# Reading mutations in a minibinder for a metal-binding protein

The target is a metal-binding protein from Bacillota, possibly a single domain of it.

Target sequence: MERLMTLARENGFTRWGAANLSAFQPLASVRAMCAADRCGQYGKNWACPPACGSLTQAAAAIARCRRGLLVQTTGPLAHPLDYPAMESLARQHKKSFQGFARQARLLHPGCLALTAGACTLCARCTCPTRPCRYPSKRLTSMEAYGLWVSDICQKSGLPYNYGPQTLTYTSCVLIAEE

The starting binder has 64 residues: MSKELAEKVIEAMKELFPHSFEFLKKKFGGKIGKEDAEKLVDLILENIKSEERIKVMKKVAKLD

Structure prediction before any mutation:
Amino acid sequence: MERLMTLARENGFTRWGAANLSAFQPLASVRAMCAADRCGQYGKNWACPPACGSLTQAAAAIARCRRGLLVQTTGPLAHPLDYPAMESLARQHKKSFQGFARQARLLHPGCLALTAGACTLCARCTCPTRPCRYPSKRLTSMEAYGLWVSDICQKSGLPYNYGPQTLTYTSCVLIAEE
Amino acid sequence: MSKELAEKVIEAMKELFPHSFEFLKKKFGGKIGKEDAEKLVDLILENIKSEERIKVMKKVAKLD
Repeated sequence: MERLMTLARENGFTRWGAANLSAFQPLASVRAMCAADRCGQYGKNWACPPACGSLTQAAAAIARCRRGLLVQTTGPLAHPLDYPAMESLARQHKKSFQGFARQARLLHPGCLALTAGACTLCARCTCPTRPCRYPSKRLTSMEAYGLWVSDICQKSGLPYNYGPQTLTYTSCVLIAEE
Repeated sequence: MSKELAEKVIEAMKELFPHSFEFLKKKFGGKIGKEDAEKLVDLILENIKSEERIKVMKKVAKLD
């Protein structure tokens, strides 16, 4: 865990905290909300439902893990409509997590790395018509696993919201080692 | 956030992501009075995916 926390700091996350794995329960309601609206990536991204696997498979993958680290990127919004700041924070978090996940996989080859948002490695995902171009680099999100991120943060003792006119992105790495 | 802005966010959410909007409204809206558009928006934004939040706020910004 200390080495993962050092990696989180070095990759530029704003905050991190130990994950409460008892809170990591995949929820059909979270996945159904995405499926019902056909969120922009449903069925169009290898890292998103349905291609990322069933909730039963997600639960099995989580059950093999014993510890985890939540990692967060938090930044200010100049006003409620500051979507350029939201996009900049999203890119920052995604870059930080790609580096962190790579290093975590080297340290713990069997770890489960769950990002925020859809995979953005390609300008246009090959899903569903052709195989993924980068299967070893592809990252599935916490939300794709049916995880309710705000609830998980609360149950892990880590804020999900850091105050008015801020935005936080949260991701995690789970490991099998105790 | 003003009441006027909150109402624009709700309308954009209904247009772009109607199923997510109704699910969140139903799950949390029972504790919020009809006049509390601002509280409903806070709950929506706390639970909406980042990609959806960005699209909603872009939509609202273009309306103004």

The site on the target combines nonpolar and aromatic residues (M33, L81, Y83, M86, W148, L167, Y169) with acidic ones (D37, E87, E143). All structures and outcomes here come from computation, not from an assay. Each design is compared with the working design, the best so far, which begins as the starting binder.

## 1. Position 18

Binder P18, in helix 2, only grazes target D37. How does P to R at position 18 affect the thermodynamic favourability of binding?

Prediction: It goes down sharply, and the complex cannot be placed with confidence. Such slight contact does not explain the loss, though proline may help shape the start of this helix. The mutation is dropped.

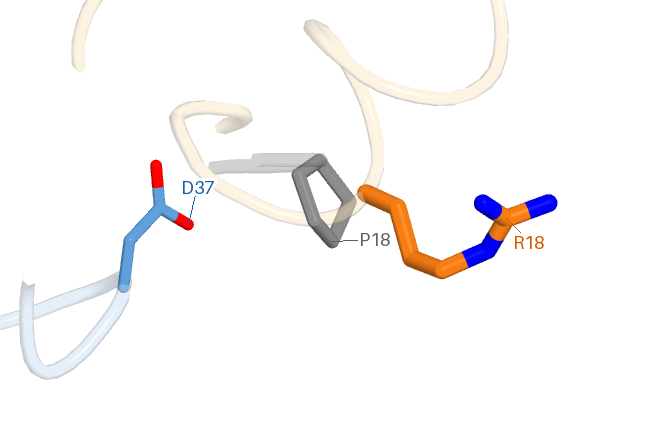
P to R at position 18 near target D37, laid onto the earlier design's pose, with the old side chain gray, the new one orange and the target blue. Only one of the repeated predictions is pictured each time, with dashes for its possible hydrogen bonds; the discussion ignores those that don't recur across predictions.

## 2. Positions 23, 53 and 57

Binder F23 lies against target S29 and M33. In helix 4, R53 meets target M86 and L167, and M57 meets L81 and M86. Does combining F to N at position 23, R to L at position 53 and M to I at position 57 sacrifice binding strength?

Prediction: Yes, a great deal, and no reliable pose emerges. Losing an aromatic ring and a long charged side chain could both matter, but the causes cannot be separated. None is kept.

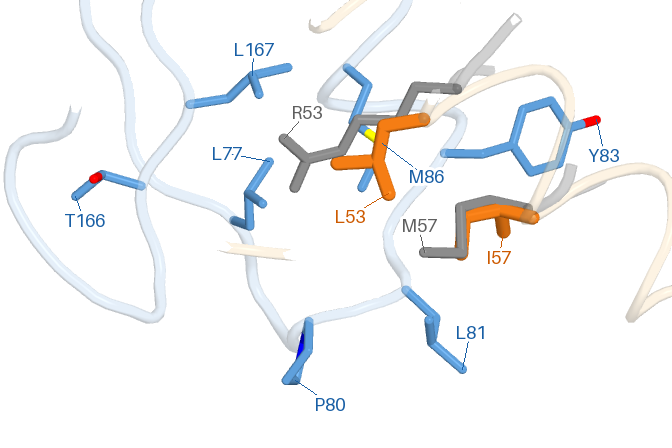
M to I at position 57 and R to L at position 53, with target L81, M86 and L167.

## 3. Position 47

Binder N47, in helix 3, brushes target W148 and S150. Does N to R at position 47 help or harm binding?

Prediction: It helps. Arginine adds only a faint contact with target Y160, while binder E46 gains a hydrogen bond to target N161. The benefit may therefore be indirect. This becomes the working design.

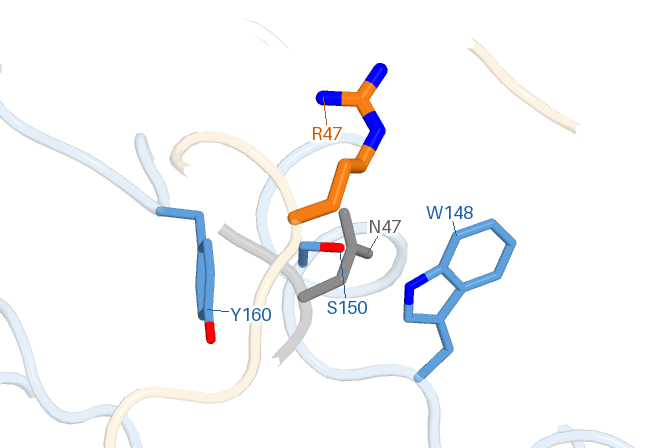
N to R at position 47, with target W148, S150 and Y160.

## 4. Position 19

Binder H19, in helix 2, rests against target A36 and D37, hydrogen-bonding to D37 through both side chain and backbone. Is binding tighter, looser or the same after H to F at position 19?

Prediction: Much looser. Phenylalanine touches target A32, M33 and A36 and keeps the backbone bond, but cannot make the side-chain bond. Binder F23 and F28 also lose target W148. Nonpolar contact seems a poor substitute for a polar partner to D37, and H19 stays.

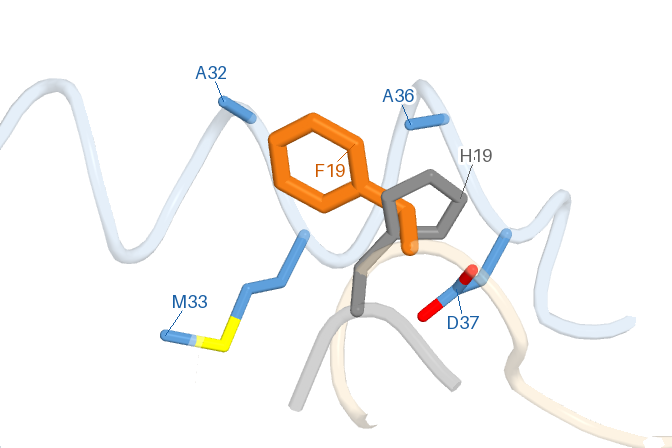
H to F at position 19, with target A32, M33, A36 and D37.

## 5. Position 5

Binder L5, in helix 1, touches target L81. Does L to I at position 5 favour or disfavour binding?

Prediction: It does neither. Isoleucine still meets L81, although binder A61 no longer does. Either branched hydrocarbon seems to serve, and the working design keeps L5.

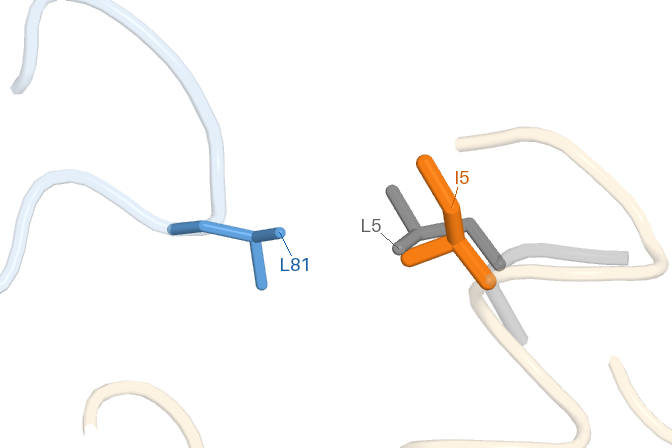
L to I at position 5, with target L81.

## 6. Position 50

Binder S50, at the start of helix 4, hydrogen-bonds to the backbone of target T168 and touches Y169. Will the target be bound less tightly after S to P at position 50?

Prediction: No, more tightly. Proline gives up that bond but nestles against target L167 and Y169. The hydrogen bond to target N161 passes from binder E46 to the backbone of L45. A rigid nonpolar ring plausibly suits both the helix start and this strand surface. This becomes the working design.

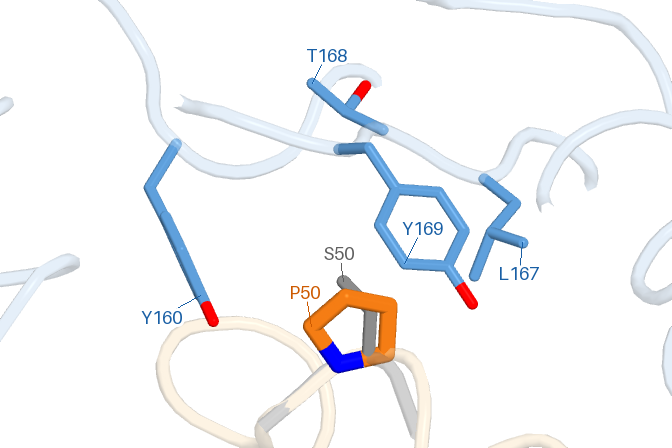
S to P at position 50, with target L167, T168 and Y169.

## 7. Position 45

Binder L45, in helix 3, bonds through its backbone to target N161. What does L to R at position 45 do to the favourability of binding?

Prediction: It falls steeply. The bond disappears, and arginine only skims target T166. Binder R47 gains contacts, but P50, E51 and R53 each lose one with the target's strand, suggesting that the binder shifts. L45 stays.

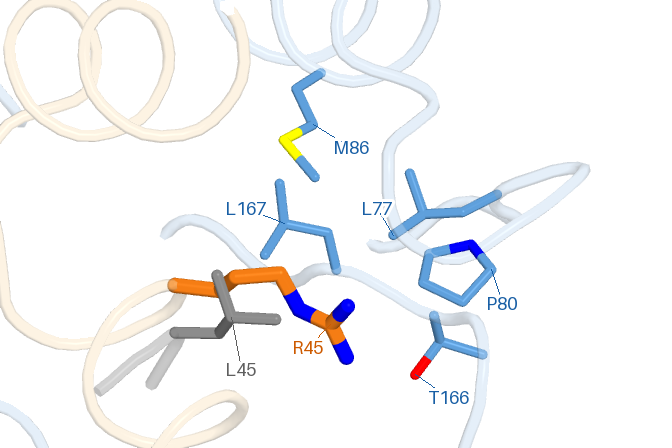
L to R at position 45 near target T166 and L167, with the old binder laid onto the new pose.

## 8. Position 17

Binder F17, in a loop, sits against target D37. Does F to W at position 17 sacrifice binding strength?

Prediction: Yes, heavily. Tryptophan reaches target R38 as well, but binder L45 loses its bond to target N161 and M57 loses target M86. The larger ring may push the binder out of register. F17 stays.

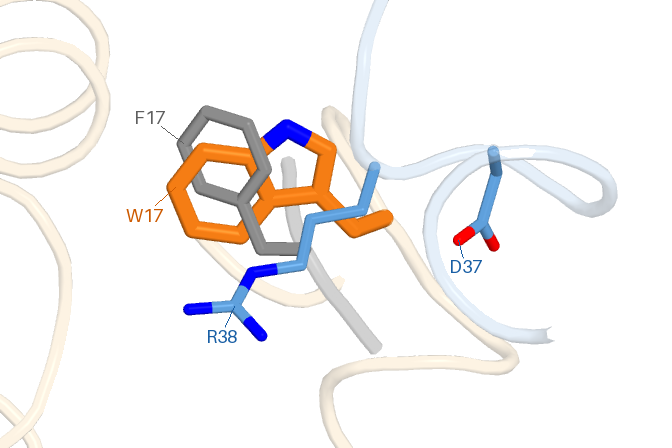
F to W at position 17, with target D37 and R38.

## 9. Positions 18, 45 and 50

Binder P18 grazes target D37, L45 bonds to target N161, and P50 contacts target L167 and Y169. Do P to A at position 18, L to Y at position 45 and P to A at position 50 together help or harm binding?

Prediction: They harm it greatly, leaving the pose uncertain. Removing the prolines may loosen both helix starts, but the tyrosine could equally be responsible. All are dropped.

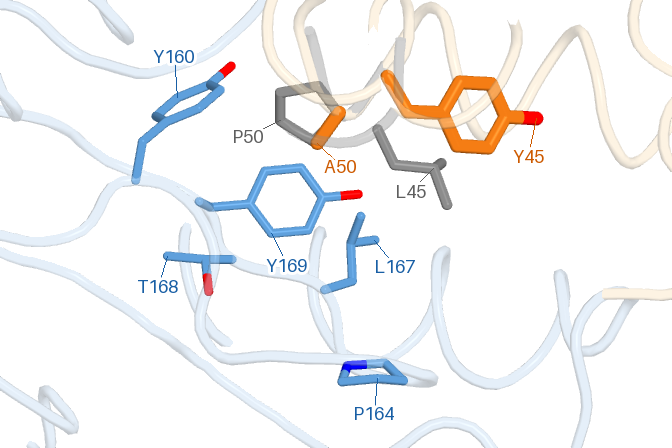
P to A at position 50 and L to Y at position 45, with target Y160, L167 and Y169.

## 10. Position 53

Binder R53 hydrogen-bonds to the backbone of target T166 and lies along L167. Is binding tighter, looser or the same after R to Q at position 53?

Prediction: Far looser. Glutamine keeps the L167 contact but not the bond. Binder L45 also loses target N161, and E51 loses target Y169. Arginine's reach and hydrogen-bond donors probably secure this region, so R53 stays.

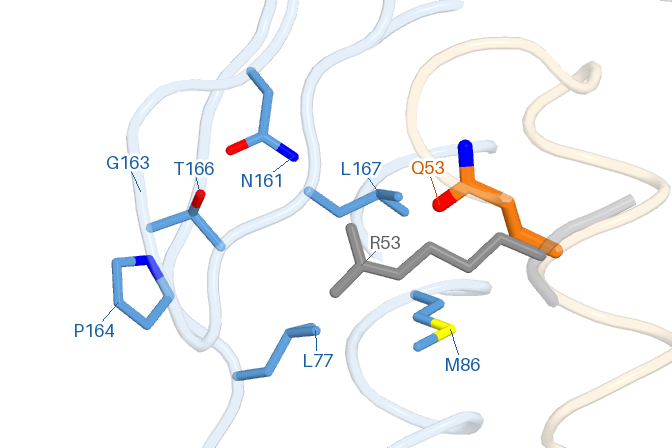
R to Q at position 53, with target N161, T166 and L167.

## 11. Positions 20, 23 and 46

Binder S20 hydrogen-bonds to target D37, F23 contacts target M33 and W148, and E46 brushes target Y160 and N161. Do S to H at position 20, F to N at position 23 and E to Y at position 46 together favour or disfavour binding?

Prediction: They strongly disfavour it. Tyrosine settles against target N161, G163 and P164, but neither H20 nor N23 holds a lasting contact. The helix 2 losses are a likely cause, though no mutation is isolated. None is kept.

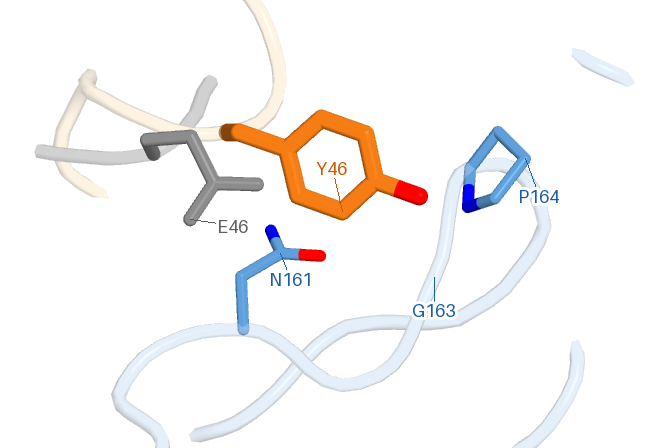
E to Y at position 46, with target N161, G163 and P164.

## 12. Position 51

Binder E51, in helix 4, touches target G117 and Y169. Will the target be bound less tightly after E to I at position 51?

Prediction: Yes, less tightly. Isoleucine loses Y169 and scarcely reaches G117. A polar side chain may better suit the tyrosine and its hydroxyl. The mutation is dropped.

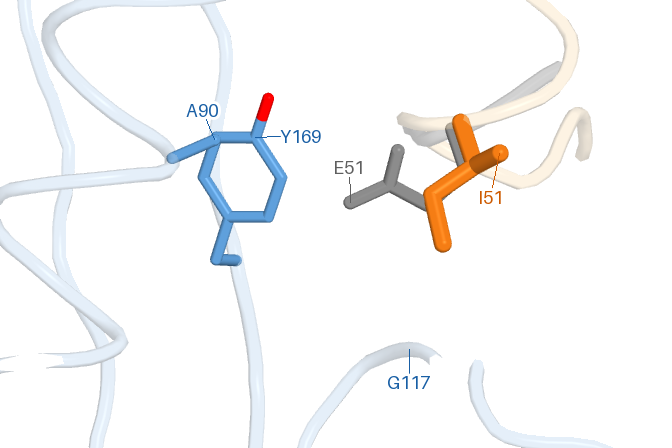
E to I at position 51, with target A90, G117 and Y169.

## 13. Position 62

Binder K62, late in helix 4, has only marginal contact with target Y83. How does K to N at position 62 affect the favourability of binding?

Prediction: It is essentially unaffected. Asparagine is just as peripheral, so the position probably contributes little. K62 stays.

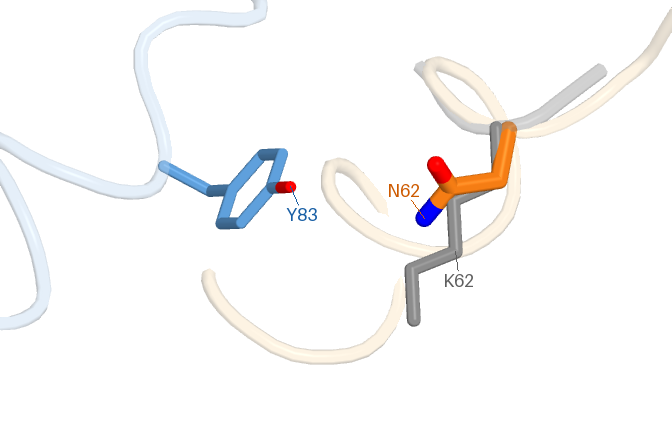
K to N at position 62, with target Y83.

## 14. Positions 47, 51 and 57

Binder R47 lightly touches target S150, Q154 and Y160. E51 meets target G117 and Y169, and M57 meets target L81 and M86. Does combining R to N at position 47, E to D at position 51 and M to A at position 57 sacrifice binding strength?

Prediction: No, strength improves. The restored N47 stays peripheral, D51 hydrogen-bonds to target Y169, and A57 contacts target L81 and Y83. Binder V9 gains target L81 and R53 bonds to the backbone of target P80, while A61 loses its contacts. Shorter side chains may let helix 4 sit closer, but the credit cannot be divided. This becomes the working design.

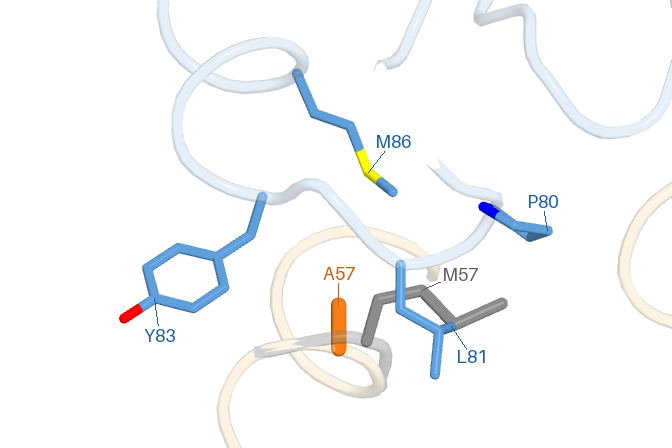
M to A at position 57, with target P80, L81, Y83 and M86.

## 15. Positions 19, 49 and 55

Binder H19 hydrogen-bonds to target D37, K49 touches target E143, and K55 bonds to the backbone of target C39. Do H to E at position 19, K to P at position 49 and K to E at position 55 together help or harm binding?

Prediction: They harm it. E19 touches target M33 and A36 but loses D37, P49 only skims target E143 and Y160, and E55 makes no stable contact. Lost bonds and a more negative charge near acidic residues may share the blame. All are dropped.

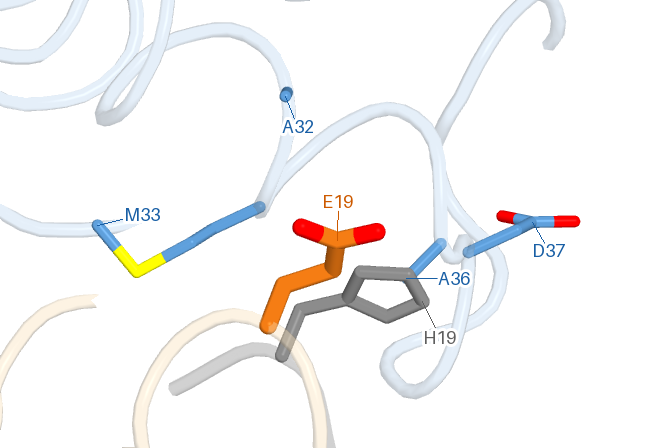
H to E at position 19, with target A32, M33, A36 and D37.

## What the target wants

Design 14 is the best overall: MSKELAEKVIEAMKELFPHSFEFLKKKFGGKIGKEDAEKLVDLILENIKPDERIKVAKKVAKLD

It differs from the start by S to P at position 50, E to D at position 51 and M to A at position 57. It is predicted to bind far better, with a confidently modelled interface.

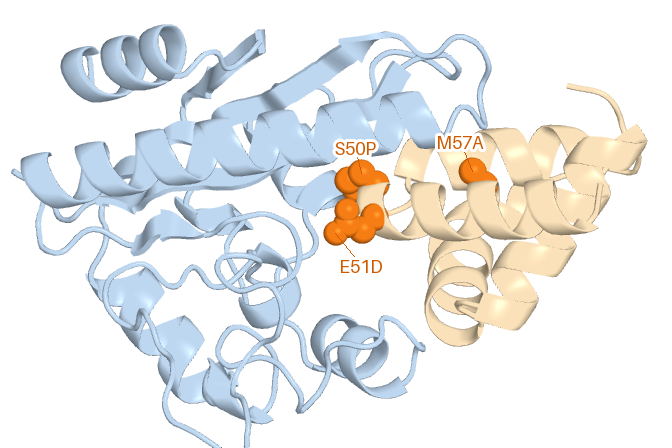
The final complex, with the target pale blue, the binder pale orange and the side chains that differ from the start as orange spheres.

The predictions favour hydrogen-bonding side chains at binder positions 19 and 20, facing target D37, and nonpolar contacts from L5 and V9 to target L81 and from F23 and F28 to target W148. In helix 4 they favour proline at 50 against target L167 and Y169, and arginine at 53 to reach the target's backbone. They also favour an acidic side chain at 51 and a small one at 57, though D51 and A57 are supported only as part of a combined change. Binder K58 forms a salt bridge with target E87, but is never varied.

The predictions tolerate isoleucine at 5 and asparagine at 62. They disfavour tryptophan at 17, arginine at 18 or 45, phenylalanine at 19, isoleucine at 51 and glutamine at 53. Above all, they argue against gaining a local contact at the cost of the hydrogen bonds to target D37, N161 and T166.